User: How does this 86-residue minibinder sit on its target, a DinB-like domain-containing protein from Paenibacillus?

Target: MYTKQEKLEAYAEWITFAQSLMDLPEEKWTGPIAEGKWSPRDIVSHIMLWDKYFLENAVCPMAEHRPMTLKNQDFNEFNRDAAAYGLTQSKEALISQTVDARQQLLEVLQNIPEAEYAYKYEDTLSVDEYLLDFYEHDRHHMAQIKGYITATA

Starting design: MELTPEEREEAKQLRMERLAFRFGILVNLYASGDNGVTMEDAKELREKFMKIADEVLKEDPSEEAELFLYKKAKKMIKDLVEEKGQ

This is the structural model for those sequences.
Amino acid sequence: MYTKQEKLEAYAEWITFAQSLMDLPEEKWTGPIAEGKWSPRDIVSHIMLWDKYFLENAVCPMAEHRPMTLKNQDFNEFNRDAAAYGLTQSKEALISQTVDARQQLLEVLQNIPEAEYAYKYEDTLSVDEYLLDFYEHDRHHMAQIKGYITATA
Amino acid sequence: MELTPEEREEAKQLRMERLAFRFGILVNLYASGDNGVTMEDAKELREKFMKIADEVLKEDPSEEAELFLYKKAKKMIKDLVEEKGQ
């Protein structure tokens, strides 16, 4: 069984990975990882904006014991808007924003007692379930970017 | 401890609702613009998954069955993403 600290350390790995992309040449940062696919810029923006959405609508409500405000959204519209947002940002700004968003999530999660991590808020979602889902999501996208970097080195 | 028929139905409905919510979160996380999954694809997969969940939970409305179904949902979504990405 993983401890709270181990779970949060795994969740924080995105920060280190995102910071490592600072050294990625602009051509690769903006280039699609494969034909018709997102670029590293698109992926970072995608994770950053989903992080901000869940911070506001799930994780802060959990920590504050107030109702979550998650909604069923058009995920294609959200993801398209995330990619469009990334186009407006420099690499440095976008990496700073995803690091900041994840750090805020980590700070709030640290304030939730470990005994509460298995509790299902509104019979719907626990911190444990949140962390597992987002860890797997991070790993999925990190693998995409790592493969792209390796294949185009 | 055995559940009454009414308690079994209540447990099933609660787990169905949780799984439906979790399915939506997973689709949002994994259905990026780089895989070609449409909203119609996701809706179709959700309907298929919820039918499976109903069948399983009708027979076994346990927490263990819910965990099995959660893992199945993740696999179904990942398979759809892989299928559309080819």
């Amino acid at each position: 069984m993983y401890t709270k600290q181990e779970k949060l350390e795994a969740y924080a790995e995105w920060i280190t990975f995102a910071q490592s992309l600072m050294d990625l040449p602009e051509e690769k940062w903006t280039g699609p990882i494969a034909e018709g696919k997102w670029s590293p810029r698109d992926i970072v923006s995608h994770i950053m904006l989903w992080d901000k959405y869940f911070l506001e609508n799930a994780v802060c409500p959990m920590a504050e014991h107030r109702p979550m405000t998650l909604k069923n959204q058009d995920f294609n519209e959200f993801n398209r808007d995330a990619a469009a947002y990334g186009l407006t940002q420099s690499k440095e700004a976008l990496i700073s924003q995803t690091v900041d968003a994840r750090q805020q999530l980590l700070e709030v999660l640290q304030n939730i007692p470990e005994a509460e991590y298995a509790y299902k808020y509104e019979d719907t979602l626990s911190v444990d379930e949140y962390l597992l889902d987002f860890y797997e999501h991070d790993r999925h996208h990190m693998a995409q970017i790592k493969g792209y970097i390796t294949a185009t080195a | 401890m055995e559940l009454t028929p009414e308690e079994r139905e209540e447990a099933k409905q609660l787990r169905m609702e949780r799984l439906a919510f979790r399915f939506g979160i997973l689709v949002n996380l994994y259905a990026s613009g780089d895989n070609g999954v449409t909203m119609e694809d996701a809706k179709e997969l959700r309907e298929k998954f919820m039918k499976i969940a109903d069948e399983v939970l009708k027979e076994d409305p346990s927490e263990e069955a819910e965990l099995f179904l959660y893992k199945k949902a993740k696999k179904m979504i990942k398979d759809l993403v892989e299928e559309k990405g080819q």

Advisor: The binder's first helix lays Phe21, Ile25 and Leu29 against the target's Leu70, Leu125 and Phe134, respectively. That helix, the following loop and the second helix surround target Phe75, while the third helix reaches target Asp133 and Glu136. Every structure and effect on binding described here comes from computation, not experiment.

User: Label the first round's variant as gain, loss or neutral: asparagine in place of Arg22, leucine in place of Ala31 and leucine in place of Met39.

Advisor: A large predicted loss. In the parent sequence, meaning the best design so far, Arg22 forms salt bridges with target Glu129 and Asp133, while Ala31 and Met39 touch target Phe75. Asparagine lacks arginine's charge and reach, but the variant has no reliable placement, and no single replacement can be blamed.

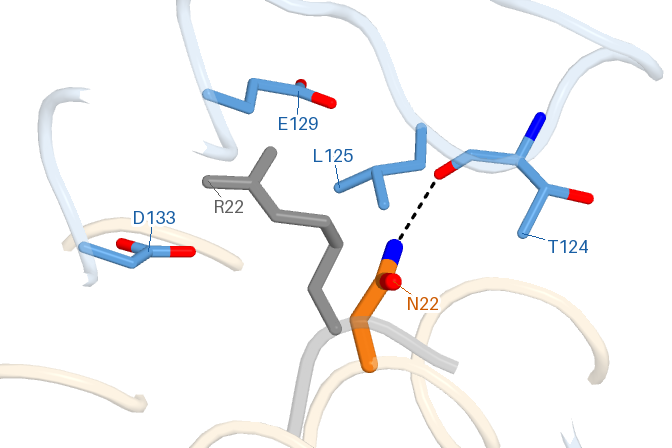
Asparagine (orange) in place of Arg22 (gray), with target Glu129 and Asp133 in blue. The close-ups each come from a single predicted structure, whose polar contacts are dashed; only those that persist from model to model count as bonds in the text.

User: Does a variant with histidine in place of Phe21, aspartate in place of Arg22 and alanine in place of Asn28 outperform the parent sequence?

Advisor: No, it is predicted to underperform badly. Its position is uncertain, but aspartate would bring negative charge to an acidic patch, and alanine could lose Asn28's contacts with target Trp50 and Phe75.

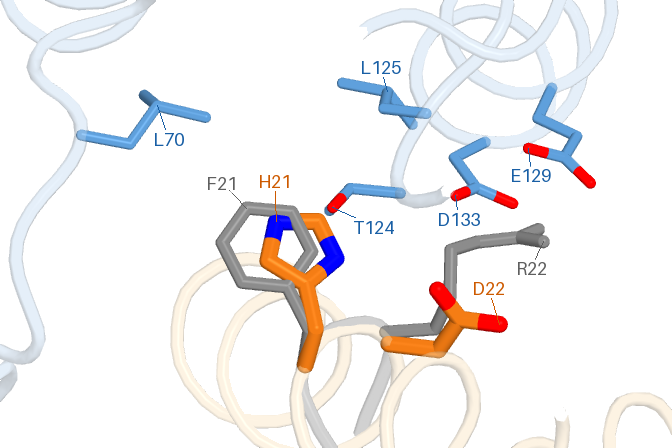
Histidine in place of Phe21 and aspartate in place of Arg22, overlaid on the parent's pose near target Leu70, Glu129 and Asp133.

User: True or false: with asparagine in place of Arg22, phenylalanine in place of Val27 and serine in place of Ala31, binding stays about equal.

Advisor: False; predicted binding is far worse. No trustworthy arrangement emerges. Besides removing Arg22's charge, this round alters two neighbours of target Phe75, possibly crowding it from position 27.

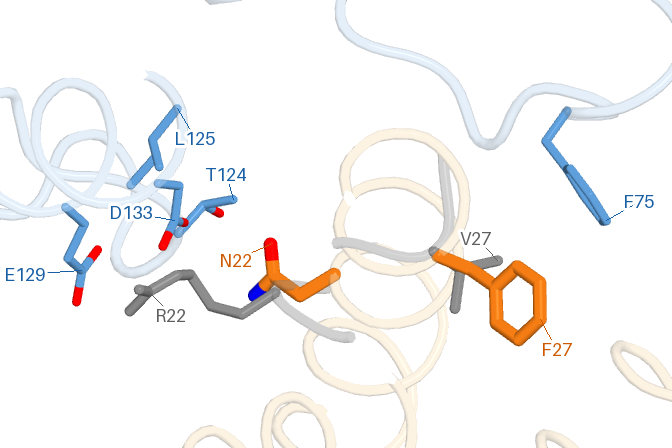
Asparagine in place of Arg22 and phenylalanine in place of Val27, with target Phe75, Glu129 and Asp133.

User: Would binding suffer with phenylalanine in place of Arg18, glutamate in place of Thr38 and glutamate in place of Gly85?

Advisor: Yes, it is predicted to suffer greatly. Arg18, on the first helix, lies against target Lys120 and Asp123, while the other two only graze the target. Without a dependable model of the complex, the cause stays open.

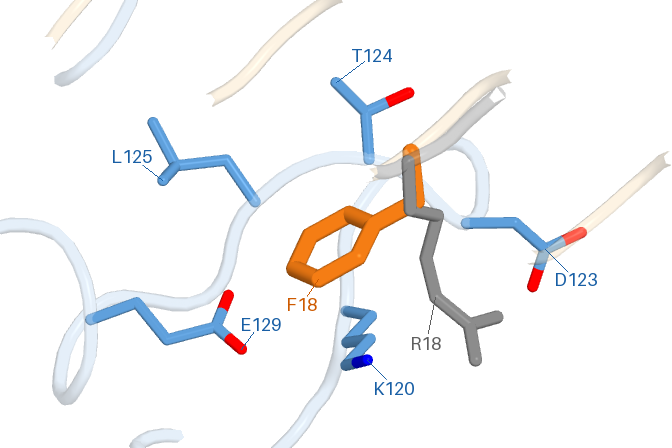
Phenylalanine in place of Arg18, near target Lys120 and Asp123.

User: What would you anticipate from arginine in place of Lys78?

Advisor: Essentially no change in predicted binding, so the parent sequence stays. Lys78, on the third helix, forms a salt bridge with target Glu136, which arginine only brushes. That suggests the bridge contributes little.

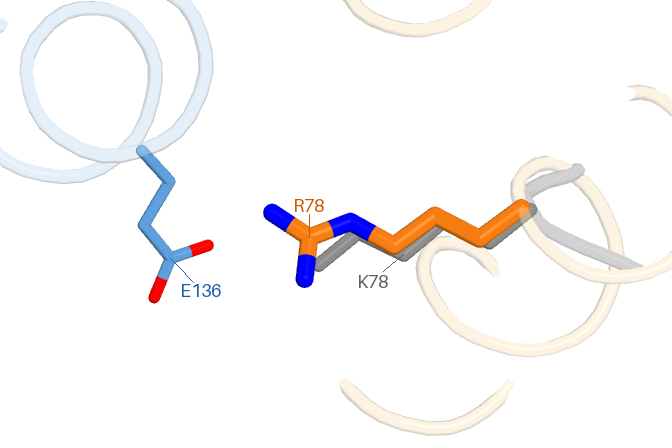
Arginine in place of Lys78, beside target Glu136.

User: Do histidine in place of Phe21, lysine in place of Arg22 and histidine in place of Ser32 make the association less stable?

Advisor: No, computed stability is about the same, and none is kept. The binder shifts: His21 scarcely reaches target Leu70, Lys22 trades the salt bridges for a hydrogen bond to target Asp123's backbone, and Leu29 leaves target His137. Perhaps in compensation, His32 meets target Trp50, Phe134 and Asn79, and Asn28 hydrogen-bonds to target Gln73.

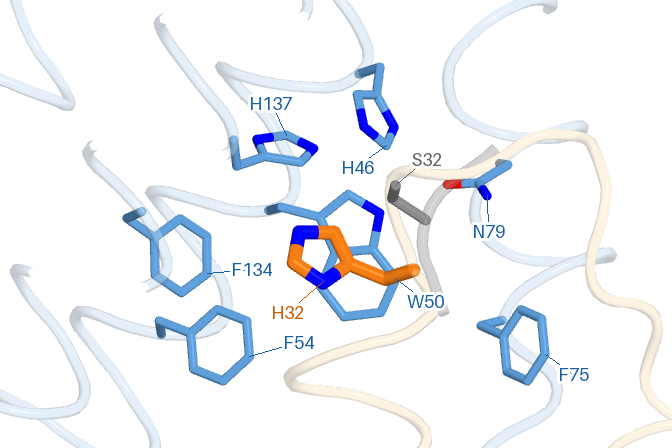
Histidine in place of Ser32, with the parent overlaid on the new pose near target Trp50, Asn79 and Phe134.

User: Gain, loss or neutral: arginine in place of Leu14, glutamate in place of Arg18 and asparagine in place of Arg22?

Advisor: A predicted loss. The variant cannot be placed reliably. Removing the arginines at 18 and 22 may spoil the match to target Asp123, Glu129 and Asp133, despite the new charge at 14.

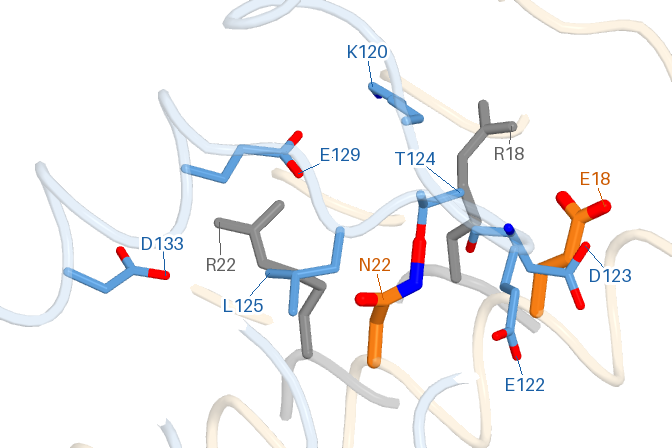
Glutamate in place of Arg18 and asparagine in place of Arg22, with target Asp123, Glu129 and Asp133.

User: Does glutamine in place of Phe21 outperform the parent sequence?

Advisor: No, it underperforms in the prediction. The ring rests on target Leu70 and Thr124, and a polar amide probably covers them less well, though the variant's geometry is unresolved.

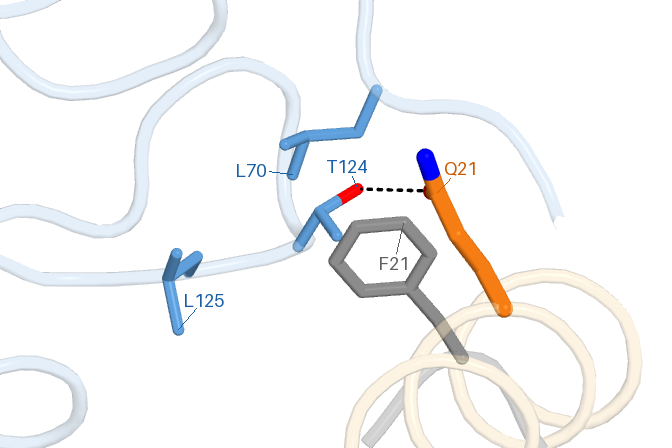
Glutamine in place of Phe21, near target Leu70 and Thr124.

User: Claim: methionine in place of Arg22, isoleucine in place of Val27 and glutamate in place of Ala42 leave binding about equal. True or false?

Advisor: False; the variant is expected to bind far worse. It finds no convincing orientation. Methionine cannot form Arg22's salt bridges, and glutamate puts a charge where the second helix meets target Phe75; either could contribute.

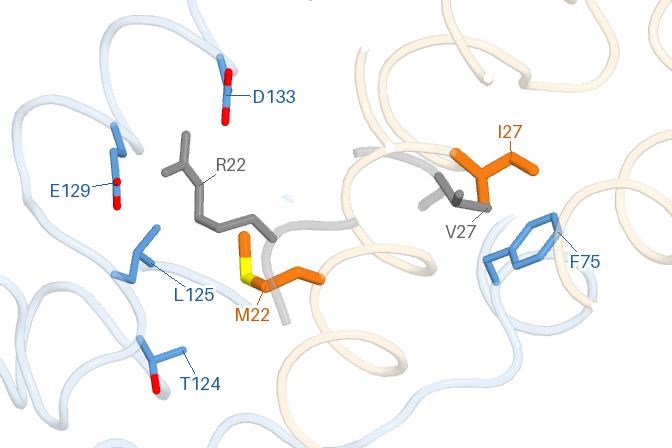
Methionine in place of Arg22 and isoleucine in place of Val27, with target Phe75, Glu129 and Asp133.

User: With leucine in place of Lys78, would binding suffer?

Advisor: No, predicted binding actually improves, and this becomes the parent sequence. The bridge from position 78 to target Glu136 disappears, leucine only skims target His140, and binder Glu66 approaches the like-charged target Glu129. These contacts do not explain the gain.

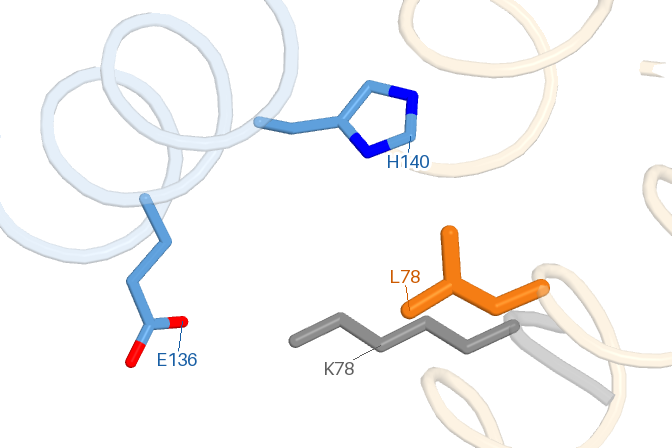
Leucine in place of Lys78, with target Glu136 and His140.

User: What outcome would you expect from histidine in place of Tyr30?

Advisor: A steep decline in modelled binding. Tyr30, ending the first helix, lies against target His137 and His140 and hydrogen-bonds to the backbone of His137. Histidine still touches His137 but loses the rest, suggesting that tyrosine's longer reach matters.

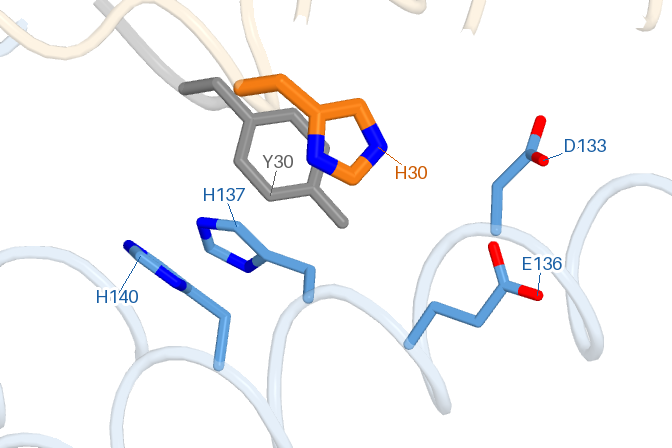
Histidine in place of Tyr30, near target His137 and His140.

User: Do glutamate in place of Ser32, tyrosine in place of Gly33 and glutamine in place of Met39 destabilize the association?

Advisor: No, it is predicted to become more stable, and all three enter the parent sequence. Where the loop's glycine made only glancing contact, Tyr33 spreads across target Trp38, Asn79, Arg80 and Ala83. Glu32 retains contact with target Trp38, and Gln39 adds a hydrogen bond to target Asp74. The ring's added coverage is a plausible cause, but this round does not isolate it.

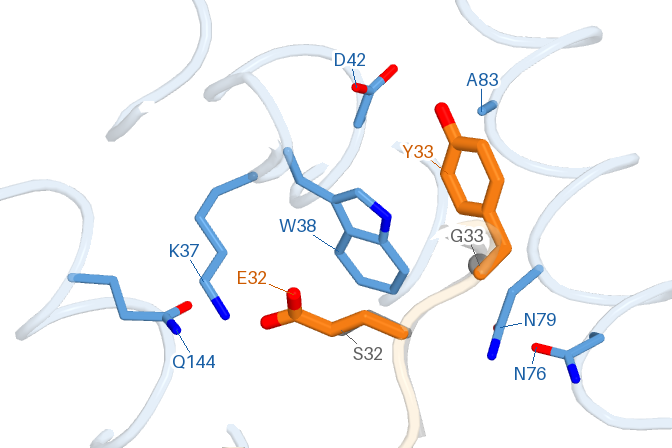
Tyrosine in place of Gly33 and glutamate in place of Ser32, with target Trp38, Asn79 and Ala83.

User: On this new parent sequence, is glutamine in place of Phe21 a gain, a loss or neutral?

Advisor: Again a predicted loss. Phenylalanine touches target Leu70, Thr124 and Leu125, whereas glutamine keeps only Leu70, and binder Ile25 slips off Leu125 too. New polar contacts from binder Arg18 apparently cannot make up for that packing.

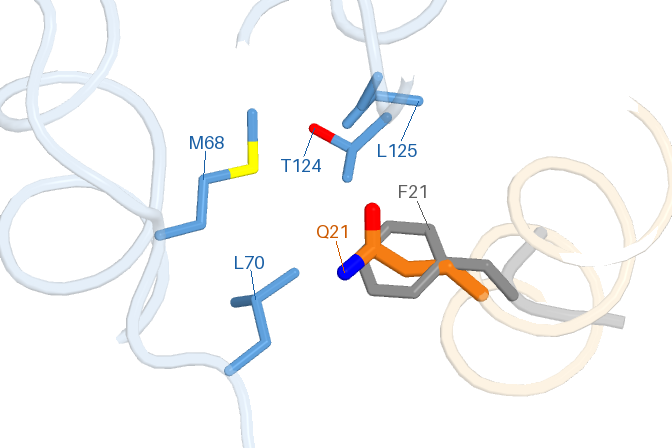
Glutamine in place of Phe21, with target Leu70, Thr124 and Leu125.

User: Does lysine in place of Glu17 outperform the parent sequence?

Advisor: No, they are predicted to perform alike, so it is not adopted. Glu17, on the first helix, has no consistent partner. Lysine hydrogen-bonds to target Glu122's backbone, and binder Arg18 pairs with target Glu129, without evident benefit.

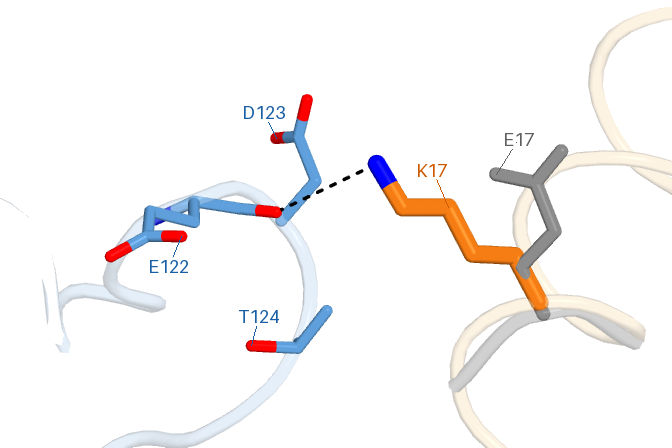
Lysine in place of Glu17, near target Glu122 and Thr124.

User: True or false: valine in place of Ile25, phenylalanine in place of Leu29 and glutamate in place of Asn35 leave binding about equal.

Advisor: False; computed binding is far worse. Ile25 nestles against target Phe54 and Leu125, while the shorter valine hardly reaches Phe54. Phe29 keeps leucine's contacts, but its bulk may disturb neighbouring Tyr30, which loses its hydrogen bond to target His137. Position 35 stays peripheral. The individual effects cannot be separated.

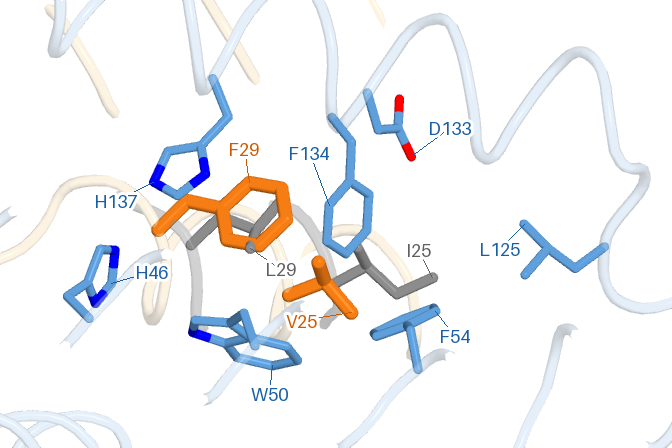
Phenylalanine in place of Leu29 and valine in place of Ile25, with target Phe54, Leu125 and Phe134.

User: Would binding suffer with lysine in place of Glu17, glycine in place of Glu32 and methionine in place of Gln39?

Advisor: No, it is predicted to improve, and all three are carried forward. Lys17 reaches target Glu122's backbone and Thr124, while the restored Met39 lies against target Asp74 and Phe75. Gly32 gives up target Trp38, but binder Tyr33 and Asp34 gain backbone hydrogen bonds to target Asn76 and Lys37, so glycine may let the loop settle. Lys17 alone was neutral, which points to the other replacements or the combination.

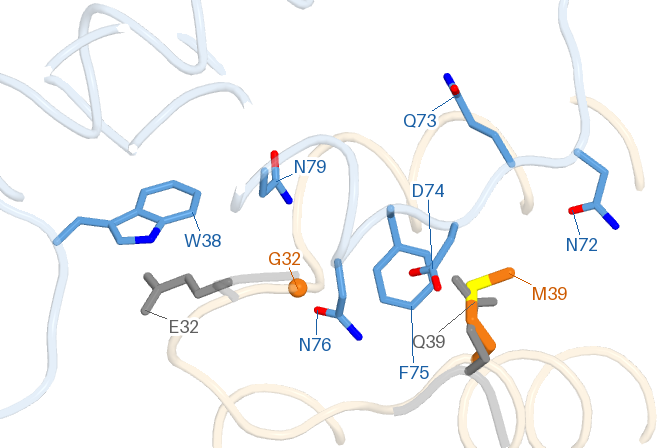
Methionine in place of Gln39 and glycine in place of Glu32, with target Trp38, Asp74 and Phe75.

User: What would you anticipate from lysine in place of Glu10?

Advisor: Essentially no predicted change, and the parent sequence stands. Neither side chain makes lasting contact with the target from this early part of the first helix.

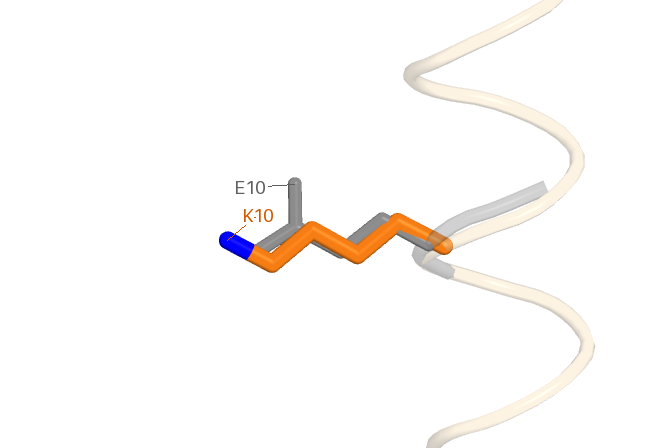
Lysine in place of Glu10, with no target residue close enough to draw.

User: Which design is best overall, and what does this target want from a binder?

Advisor: The best carries Lys17, Gly32, Tyr33 and Leu78, and is predicted to bind far better than the start, with a confidently modelled interface.

Its sequence: MELTPEEREEAKQLRMKRLAFRFGILVNLYAGYDNGVTMEDAKELREKFMKIADEVLKEDPSEEAELFLYKKAKKMILDLVEEKGQ

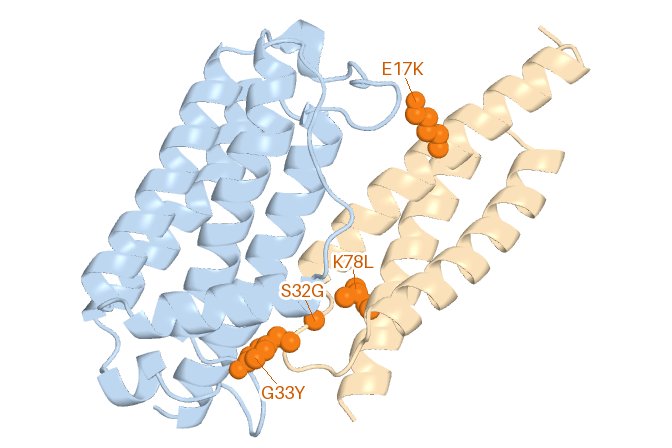
The final complex, with the target pale blue, the binder pale orange and side chains that differ from the start as orange spheres.

The predictions favor a first helix with a well-fitted hydrophobic face: Phe21, Ile25 and Leu29 against target Leu70, Phe54, Leu125 and Phe134, then Tyr30 across target His137 and His140. Beside it, they favor a positive residue at 22, facing target Glu129 and Asp133. Every variant lacking that charge fared worse, though each carried other replacements too.

In the favored loop, glycine at 32 precedes a tyrosine covering target Trp38, Asn79 and Arg80. The binder's nonpolar Val27, Ala31, Val37, Met39 and Ala42 enclose target Phe75. On the third helix, Tyr70 and Lys74 engage target Asp133 and Glu136, while position 78 does better with leucine than with lysine or arginine.

The predictions argue most directly against glutamine at 21 and histidine at 30. More tentatively, they discourage shrinking 25 while enlarging 29, or placing a charge at 42 beside target Phe75.